# Side-chain changes in a nanobody against a DUF995 domain-containing protein

The target is a DUF995 domain-containing protein from Alphaproteobacteria. Its site is mostly β-strand surface and adjoining loops, with aromatic and aliphatic side chains alongside arginines.

Target sequence: MRKTLLTAIAAMAIATTFALADADVMASRYGNTTVSTDAKGAQTKVYYNADHTFTWKSGDTGGKGTWKVENGKICLTYEGTLPAGFTNPFCAPVVERKVGDNWSVGEGDNKRTVTVVKGIQ

Starting nanobody: QVQLQESGGGLVQAGGSLRLSCAASGTGLSINLAGWYRQAPGKERELVAGISDVGRTNYADSVKGRFTISRDNAKNTVYLQMNSLKPEDTAVYYCAVKEWDPDVPPEFIEYWGQGTQVTVSS

Co-folded model of the target and the binder:
């Protein structure tokens, strides 16, 4: 049985500034590895690419798909067969991260710790 | 800590109706997917109905047209309206909610209720 995680966030602010550097919220992930670690120490690695593809690995399994960001949410479309009851796309709020950031998703036995590490790992 | 409490089960005659509720509580809870599952004695647990955070629904073929899943995000509650009940609908009904995070694909964080008995007499 698979278990994973959550975190809540506070959202905000309306800005009408002239932002020539509209940051790509995903940019720190390109060429790097997002690593999540569950309570038993098992790791899942996700690789987000600037061409809006992604791949992931967990142990001997893995997969891929495409992603897009709209209105503060990232949406993933997985390739391949999905478990019964689940349909693409899968969307959630997305948070800008930096290499070396650490955060948690979920609580208790479902908690995952997540970081972005430099390079493809 | 996330907790799910199912209610609304019971004994009902064939042709009757029941409405199940699943109230989810927990700090920072963000429910992406929710579903109702059932398990009859001697059988495997099966998905009955699912609903996404944007309201997309899906149903097992055996319940289409009779059951309706809905959710009230303000109350963090998921409902299953069960109409035209049949003896073969007799089972323990479980609520499950799933959280999805883009940095932890493909896994979902699953939370399960304790179950509520539905018994449909002929």
């Amino acid at each position: 049985m698979r278990k994973t995680l959550l975190t809540a966030i506070a959202a905000m602010a309306i800005a009408t500034t002239f932002a020539l550097a509209d940051a790509d919220v995903m940019a720190s992930r390109y060429g790097n590895t997002t690593v999540s670690t569950d309570a038993k120490g098992a790791q899942t690695k996700v690789y987000y690419n600037a061409d809006h593809t992604f791949t992931w690995k967990s142990g001997d399994t893995g997969g891929k798909g495409t992603w897009k960001v709209e209105n503060g949410k990232i949406c993933l479309t997985y390739e391949g067969t999905l478990p019964a009851g689940f349909t693409n796309p899968f969307c959630a709020p997305v948070v800008e991260r930096k290499v070396g950031d650490n955060w948690s998703v979920g609580e208790g036995d479902n908690k995952r710790t997540v970081t972005v590490v430099k390079g493809i790992q | 800590q996330v907790q799910l409490q199912e209610s609304g089960g019971g004994l009902v005659q064939a042709g009757g109706s029941l409405r199940l509720s699943c109230a989810a509580s927990g700090t920072g809870l963000s429910i992406n997917l929710a579903g109702w599952y059932r398990q009859a004695p001697g059988k495997e647990r099966e998905l009955v109905a699912g609903i996404s955070d944007v309201g997309r629904t899906n149903y097992a073929d055996s319940v289409k047209g009779r059951f309706t899943i809905s959710r009230d995000n303000a109350k963090n509650t998921v409902y299953l309206q069960m109409n035209s009940l049949k003896p073969e609908d007799t089972a323990v009904y479980y609520c499950a909610v799933k959280e999805w995070d883009p940095d932890v694909p493909p896994e979902f964080i699953e939370y399960w209720g304790q179950g509520t008995q539905v018994t449909v007499s002929s």

Numbering is sequential along each chain. Changes are always in the binder, whose CDR3 makes most of the starting contacts, and each variant is compared with the parent, the best design so far. All structures and effects described here are computed predictions, with no binding measurements behind them.

## 1. S30A and E99R

S30A with E99R leaves the modelled interaction about the same. Neither original residue has a stable contact. A30 in CDR1 now rests against target P93, while R99 in CDR3 grazes target V105. Gains and losses elsewhere appear to cancel, and the parent is kept.

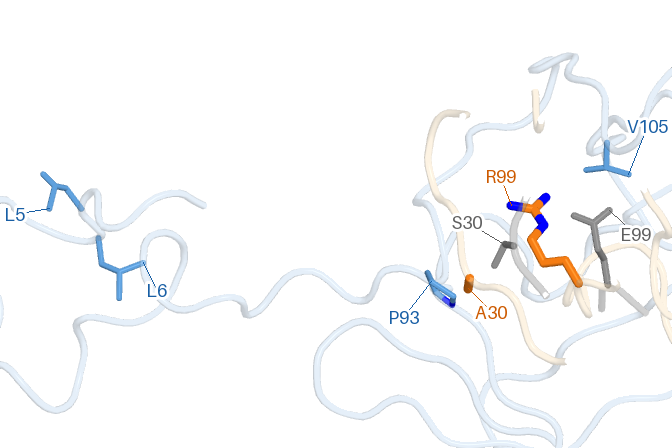
S30A and E99R with target P93 and V105, showing old side chains in gray, new ones in orange and target residues in blue. In every panel, a dashed line is a polar contact in that particular model; the description keeps to bonds found in a majority of the models.

## 2. S30R, P102S, E110P and Y111S

With S30R, P102S, E110P and Y111S, the modelled interaction gets weaker, and no reliable pose emerges. Of the replaced residues, P102 in CDR3 is the most engaged, lying against target I74 and hydrogen-bonding through its backbone to target Y48. Serine may leave this loop too flexible, though the other changes could contribute. The parent stays.

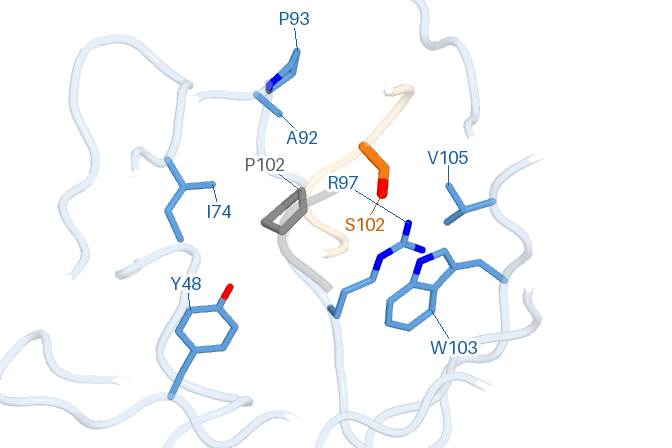
P102S overlaid on the parent's pose, with target Y48 and I74.

## 3. N32Q and L33Y

The CDR1 changes N32Q and L33Y strengthen the modelled interaction, and both are carried forward. Q32 loses the hydrogen bond from N32 to the backbone of target C91, and Y33 loses leucine's packing on target F86. Binder S30 takes over the C91 bond and meets target A92, while binder Y111 bonds to the backbone of target G106. The benefit may therefore be indirect.

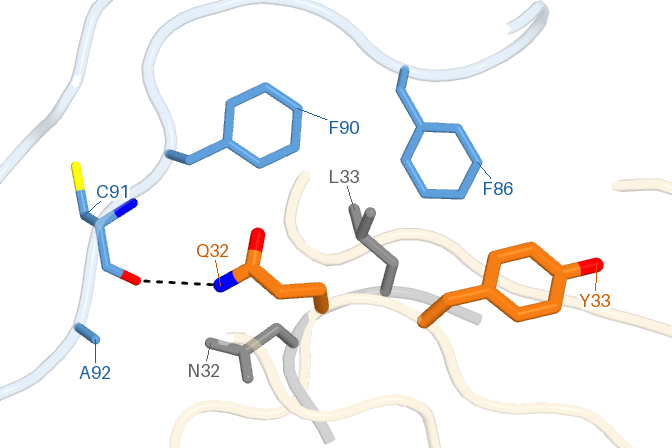
N32Q and L33Y with target F86, F90, C91 and A92.

## 4. P102G and P105M

Combining P102G and P105M makes the modelled interaction much weaker, with no dependable pose. In the parent, these CDR3 prolines cover target I74 and target V46 and Y78, respectively. Glycine removes a ring that restrains the backbone, and methionine may be too long for its space. Neither is kept.

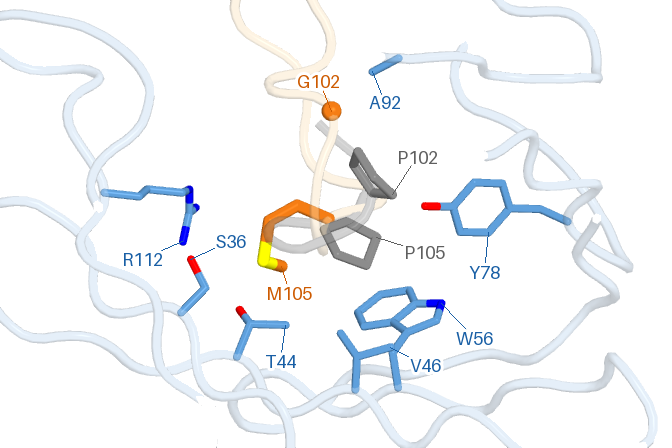
P102G and P105M with target V46, W56, Y78 and A92.

## 5. W100Y, D101R and P105V

The modelled interaction weakens sharply with W100Y, D101R and P105V, and the uncertain complex is discarded. Binder W100 had filled a largely nonpolar patch of target L76, F90, C91 and A92, where a tyrosine hydroxyl may be poorly accommodated. D101R reverses a charge near target V105, and P105V adds branching beside target V46. Their effects cannot be separated.

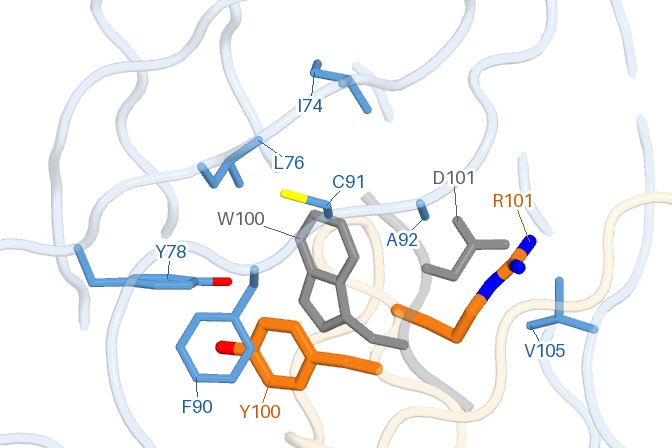
W100Y and D101R overlaid on the parent's pose, with target L76, F90 and V105.

## 6. G28K, P102A and F108R

G28K, P102A and F108R together give a far weaker modelled interaction and are dropped. No pose is reliable. G28 only brushes target P93, but binder F108 sits against target F86 and F90, an aromatic pair probably less suited to charged arginine. The P102 ring is also lost again.

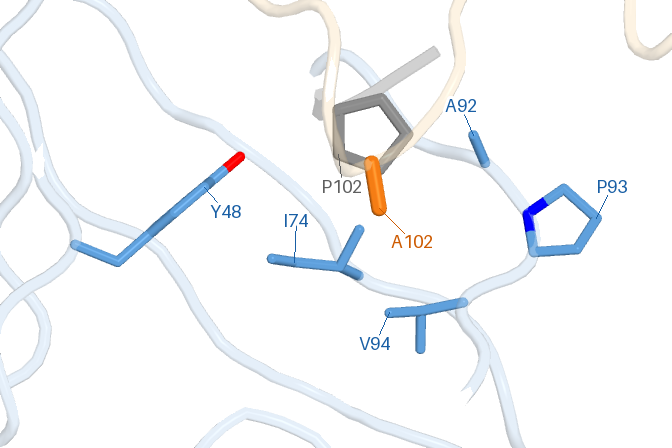
P102A with target Y48, I74 and A92.

## 7. P102T, F108T, I109F and Y111A

For P102T, F108T, I109F and Y111A, the modelled interaction is much weaker and the placement unresolved. Threonines replace the rings against target I74, F86 and F90, plausibly costing nonpolar contact. I109F adds bulk near target V105 and R112, and Y111A removes the side chain beside target G106. The parent is retained.

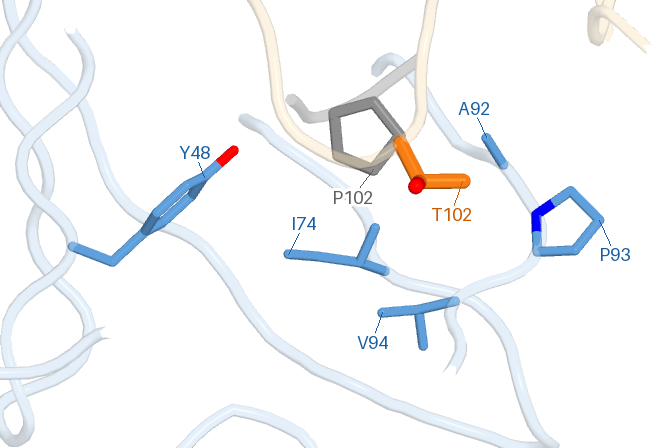
P102T with target Y48, I74 and P93.

## 8. D103I and E107K

Introducing D103I and E107K greatly weakens the modelled interaction, leaving no credible pose. The parent's CDR3 acids form salt bridges, D103 with target R29 and E107 with target R112. Isoleucine offers R29 no polar partner, and lysine may repel R112. Both changes are rejected.

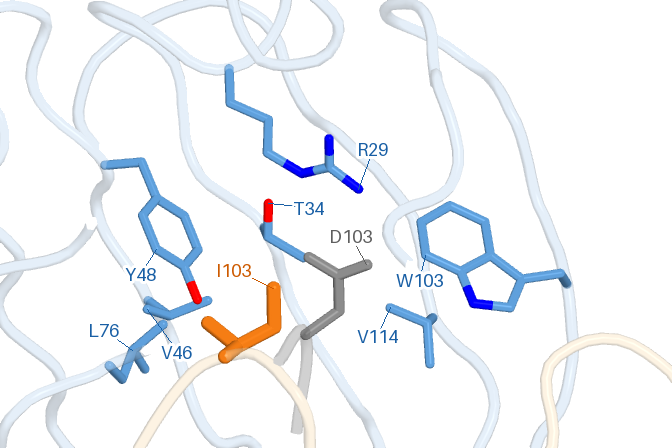
D103I overlaid on the parent's pose, with target R29, T34 and W103.

## 9. D103N, V104L and Y111Q

The modelled interaction holds roughly steady with D103N, V104L and Y111Q, so the parent stays. N103 hydrogen-bonds to target R29, suggesting that a neutral polar group can stand in for the acid. L104 keeps contact with target R112 and trades target S36 for V105. Q111 loses the bond to target G106, and binder P105 loses its packing.

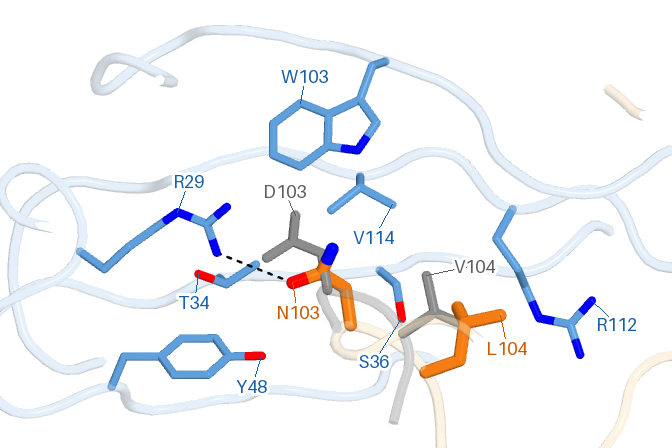
D103N and V104L with target R29, T34, S36 and R112.

## 10. W100F and V104I

W100F and V104I yield a stronger modelled interaction and enter the parent. F100 covers the same target L76, F90, C91 and A92 as tryptophan, so a smaller, wholly nonpolar ring appears sufficient. I104 stays against target R112 but leaves target S36. No new contact accounts for the gain.

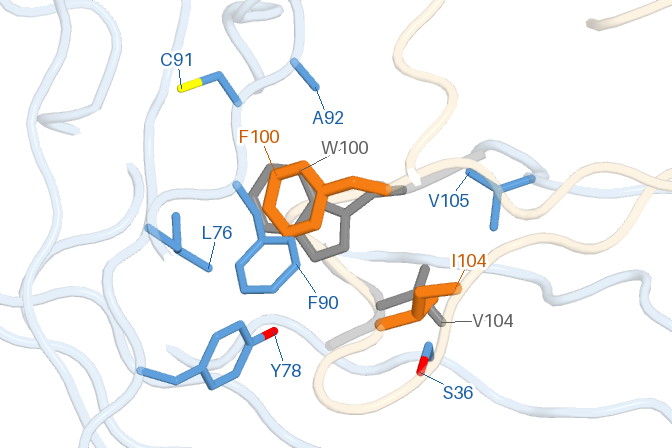
W100F and V104I with target S36, L76, F90 and A92.

## 11. S30L, D103Y, P105V and E107F

Under S30L, D103Y, P105V and E107F, the modelled interaction becomes far weaker, without a trustworthy pose. Leucine cannot supply the hydroxyl of S30 near target C91, and bulky rings replace the acids paired with target R29 and R112. Valine may also crowd target V46, W56 and Y78. None is retained.

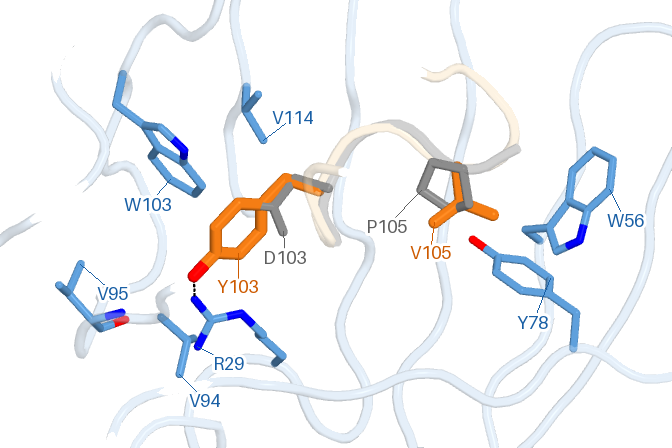
D103Y and P105V with target R29, W56, Y78 and W103.

## 12. S30G, P102T, P105L and F108Q

S30G, P102T, P105L and F108Q weaken the modelled interaction severely and are set aside. The pose is uncertain. The variant removes the serine bonded to target C91 and two prolines that probably shape CDR3, and it puts a polar amide where phenylalanine met target F86 and F90.

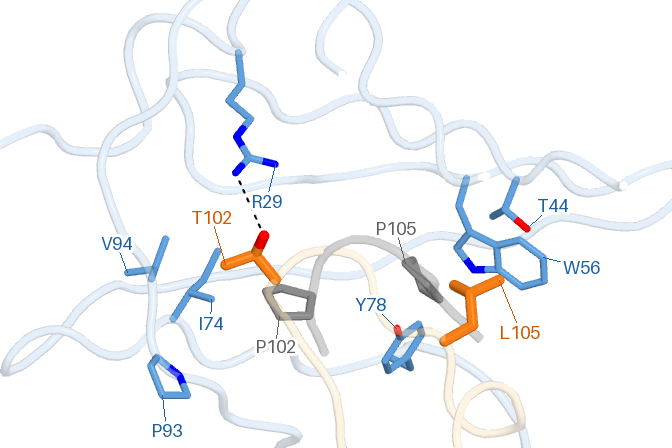
P102T and P105L with target W56, I74 and Y78.

## 13. D101I, I104W and I109H

A much weaker modelled interaction follows D101I, I104W and I109H, and no pose is dependable. D101 has little contact to lose. Tryptophan may be too large beside target R112, where valine, leucine and isoleucine all fit, and histidine brings polarity to target V105. The parent is unchanged.

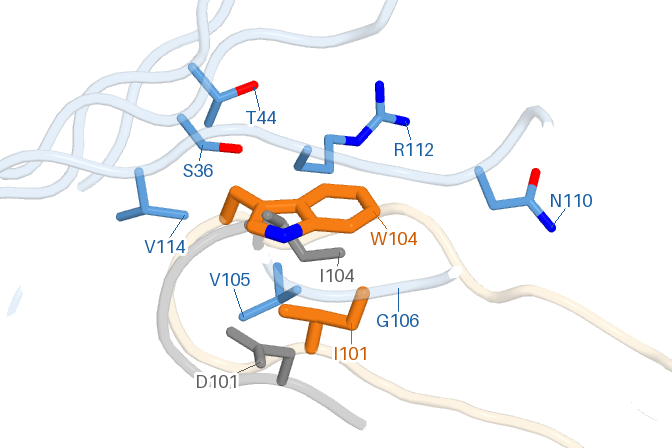
I104W and D101I with target S36, V105 and R112.

## 14. L29D, A34M and P105A

With L29D, A34M and P105A, the modelled interaction gets stronger, and all are adopted. In CDR1, D29 just reaches target K73, an opposite charge, while M34 has no stable contact. A105 only skims target V46, W56 and Y78, which proline pressed against. Binder E107 loses its salt bridge, but CDR2 gains contacts with target A84 and T87. A smaller residue at 105 may let the binder settle differently, though this change is not isolated.

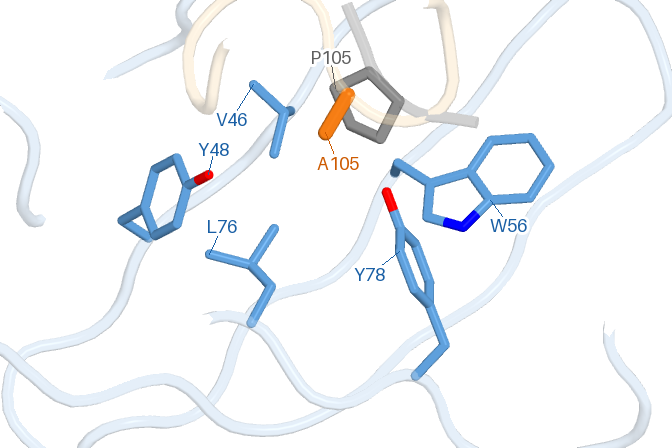
P105A with target V46, W56 and Y78.

## 15. D53N, R56V, K98Y and E107H

D53N, R56V, K98Y and E107H make the modelled interaction stronger and are kept. In CDR2, N53 has no stable contact, and V56 retains arginine's contact with target T87 but not G85. In CDR3, Y98 lies against target F86, which lysine only grazed. H107 stays beside target R112 and adds a hydrogen bond to target T44. The aromatic contact and new bond are plausible contributors.

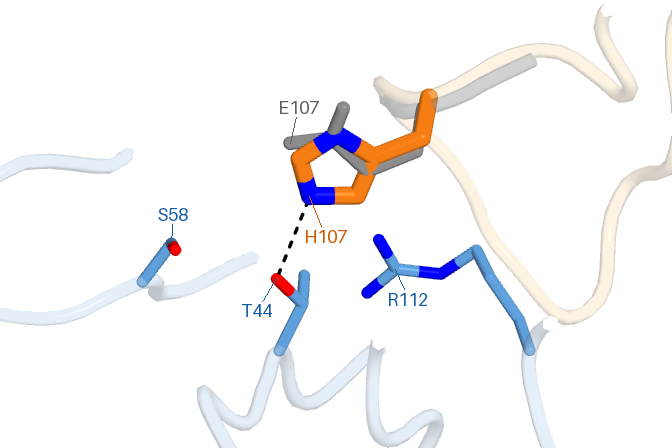
E107H with target T44, S58 and R112.

## Final design

Variant 15 is the best overall, with a confidently predicted interface and a far stronger modelled interaction than the starting nanobody.

Final sequence: QVQLQESGGGLVQAGGSLRLSCAASGTGDSIQYMGWYRQAPGKERELVAGISNVGVTNYADSVKGRFTISRDNAKNTVYLQMNSLKPEDTAVYYCAVYEFDPDIAPHFIEYWGQGTQVTVSS

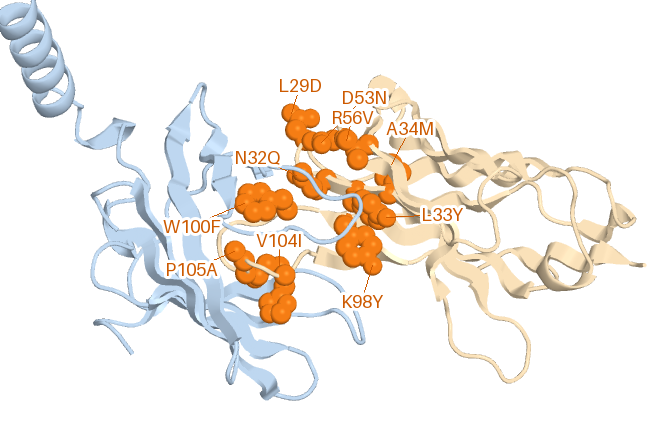
The final complex, with the target in pale blue, the binder in pale orange and changed side chains as orange spheres.

## What the predictions favor

Because changes always come in groups, these preferences are inferences. The predictions favor a largely nonpolar CDR3, with binder F100 on target L76 and F90, P102 on target I74, and P106 on target W56 and Y78. Binder Y33, Y98 and F108 surround target F86 with aromatic rings.

Binder position 103 suits aspartate or asparagine facing target R29, and position 107 accepts glutamate or histidine near target T44 and R112. Position 104 suits a medium-sized aliphatic residue, and position 105 alanine or proline.

Features to avoid are those seen only in variants with weaker predicted binding: replacement of P102, polar residues at 108, tryptophan at 104, valine or longer side chains at 105, bulky hydrophobic residues at 103, and lysine or phenylalanine at 107.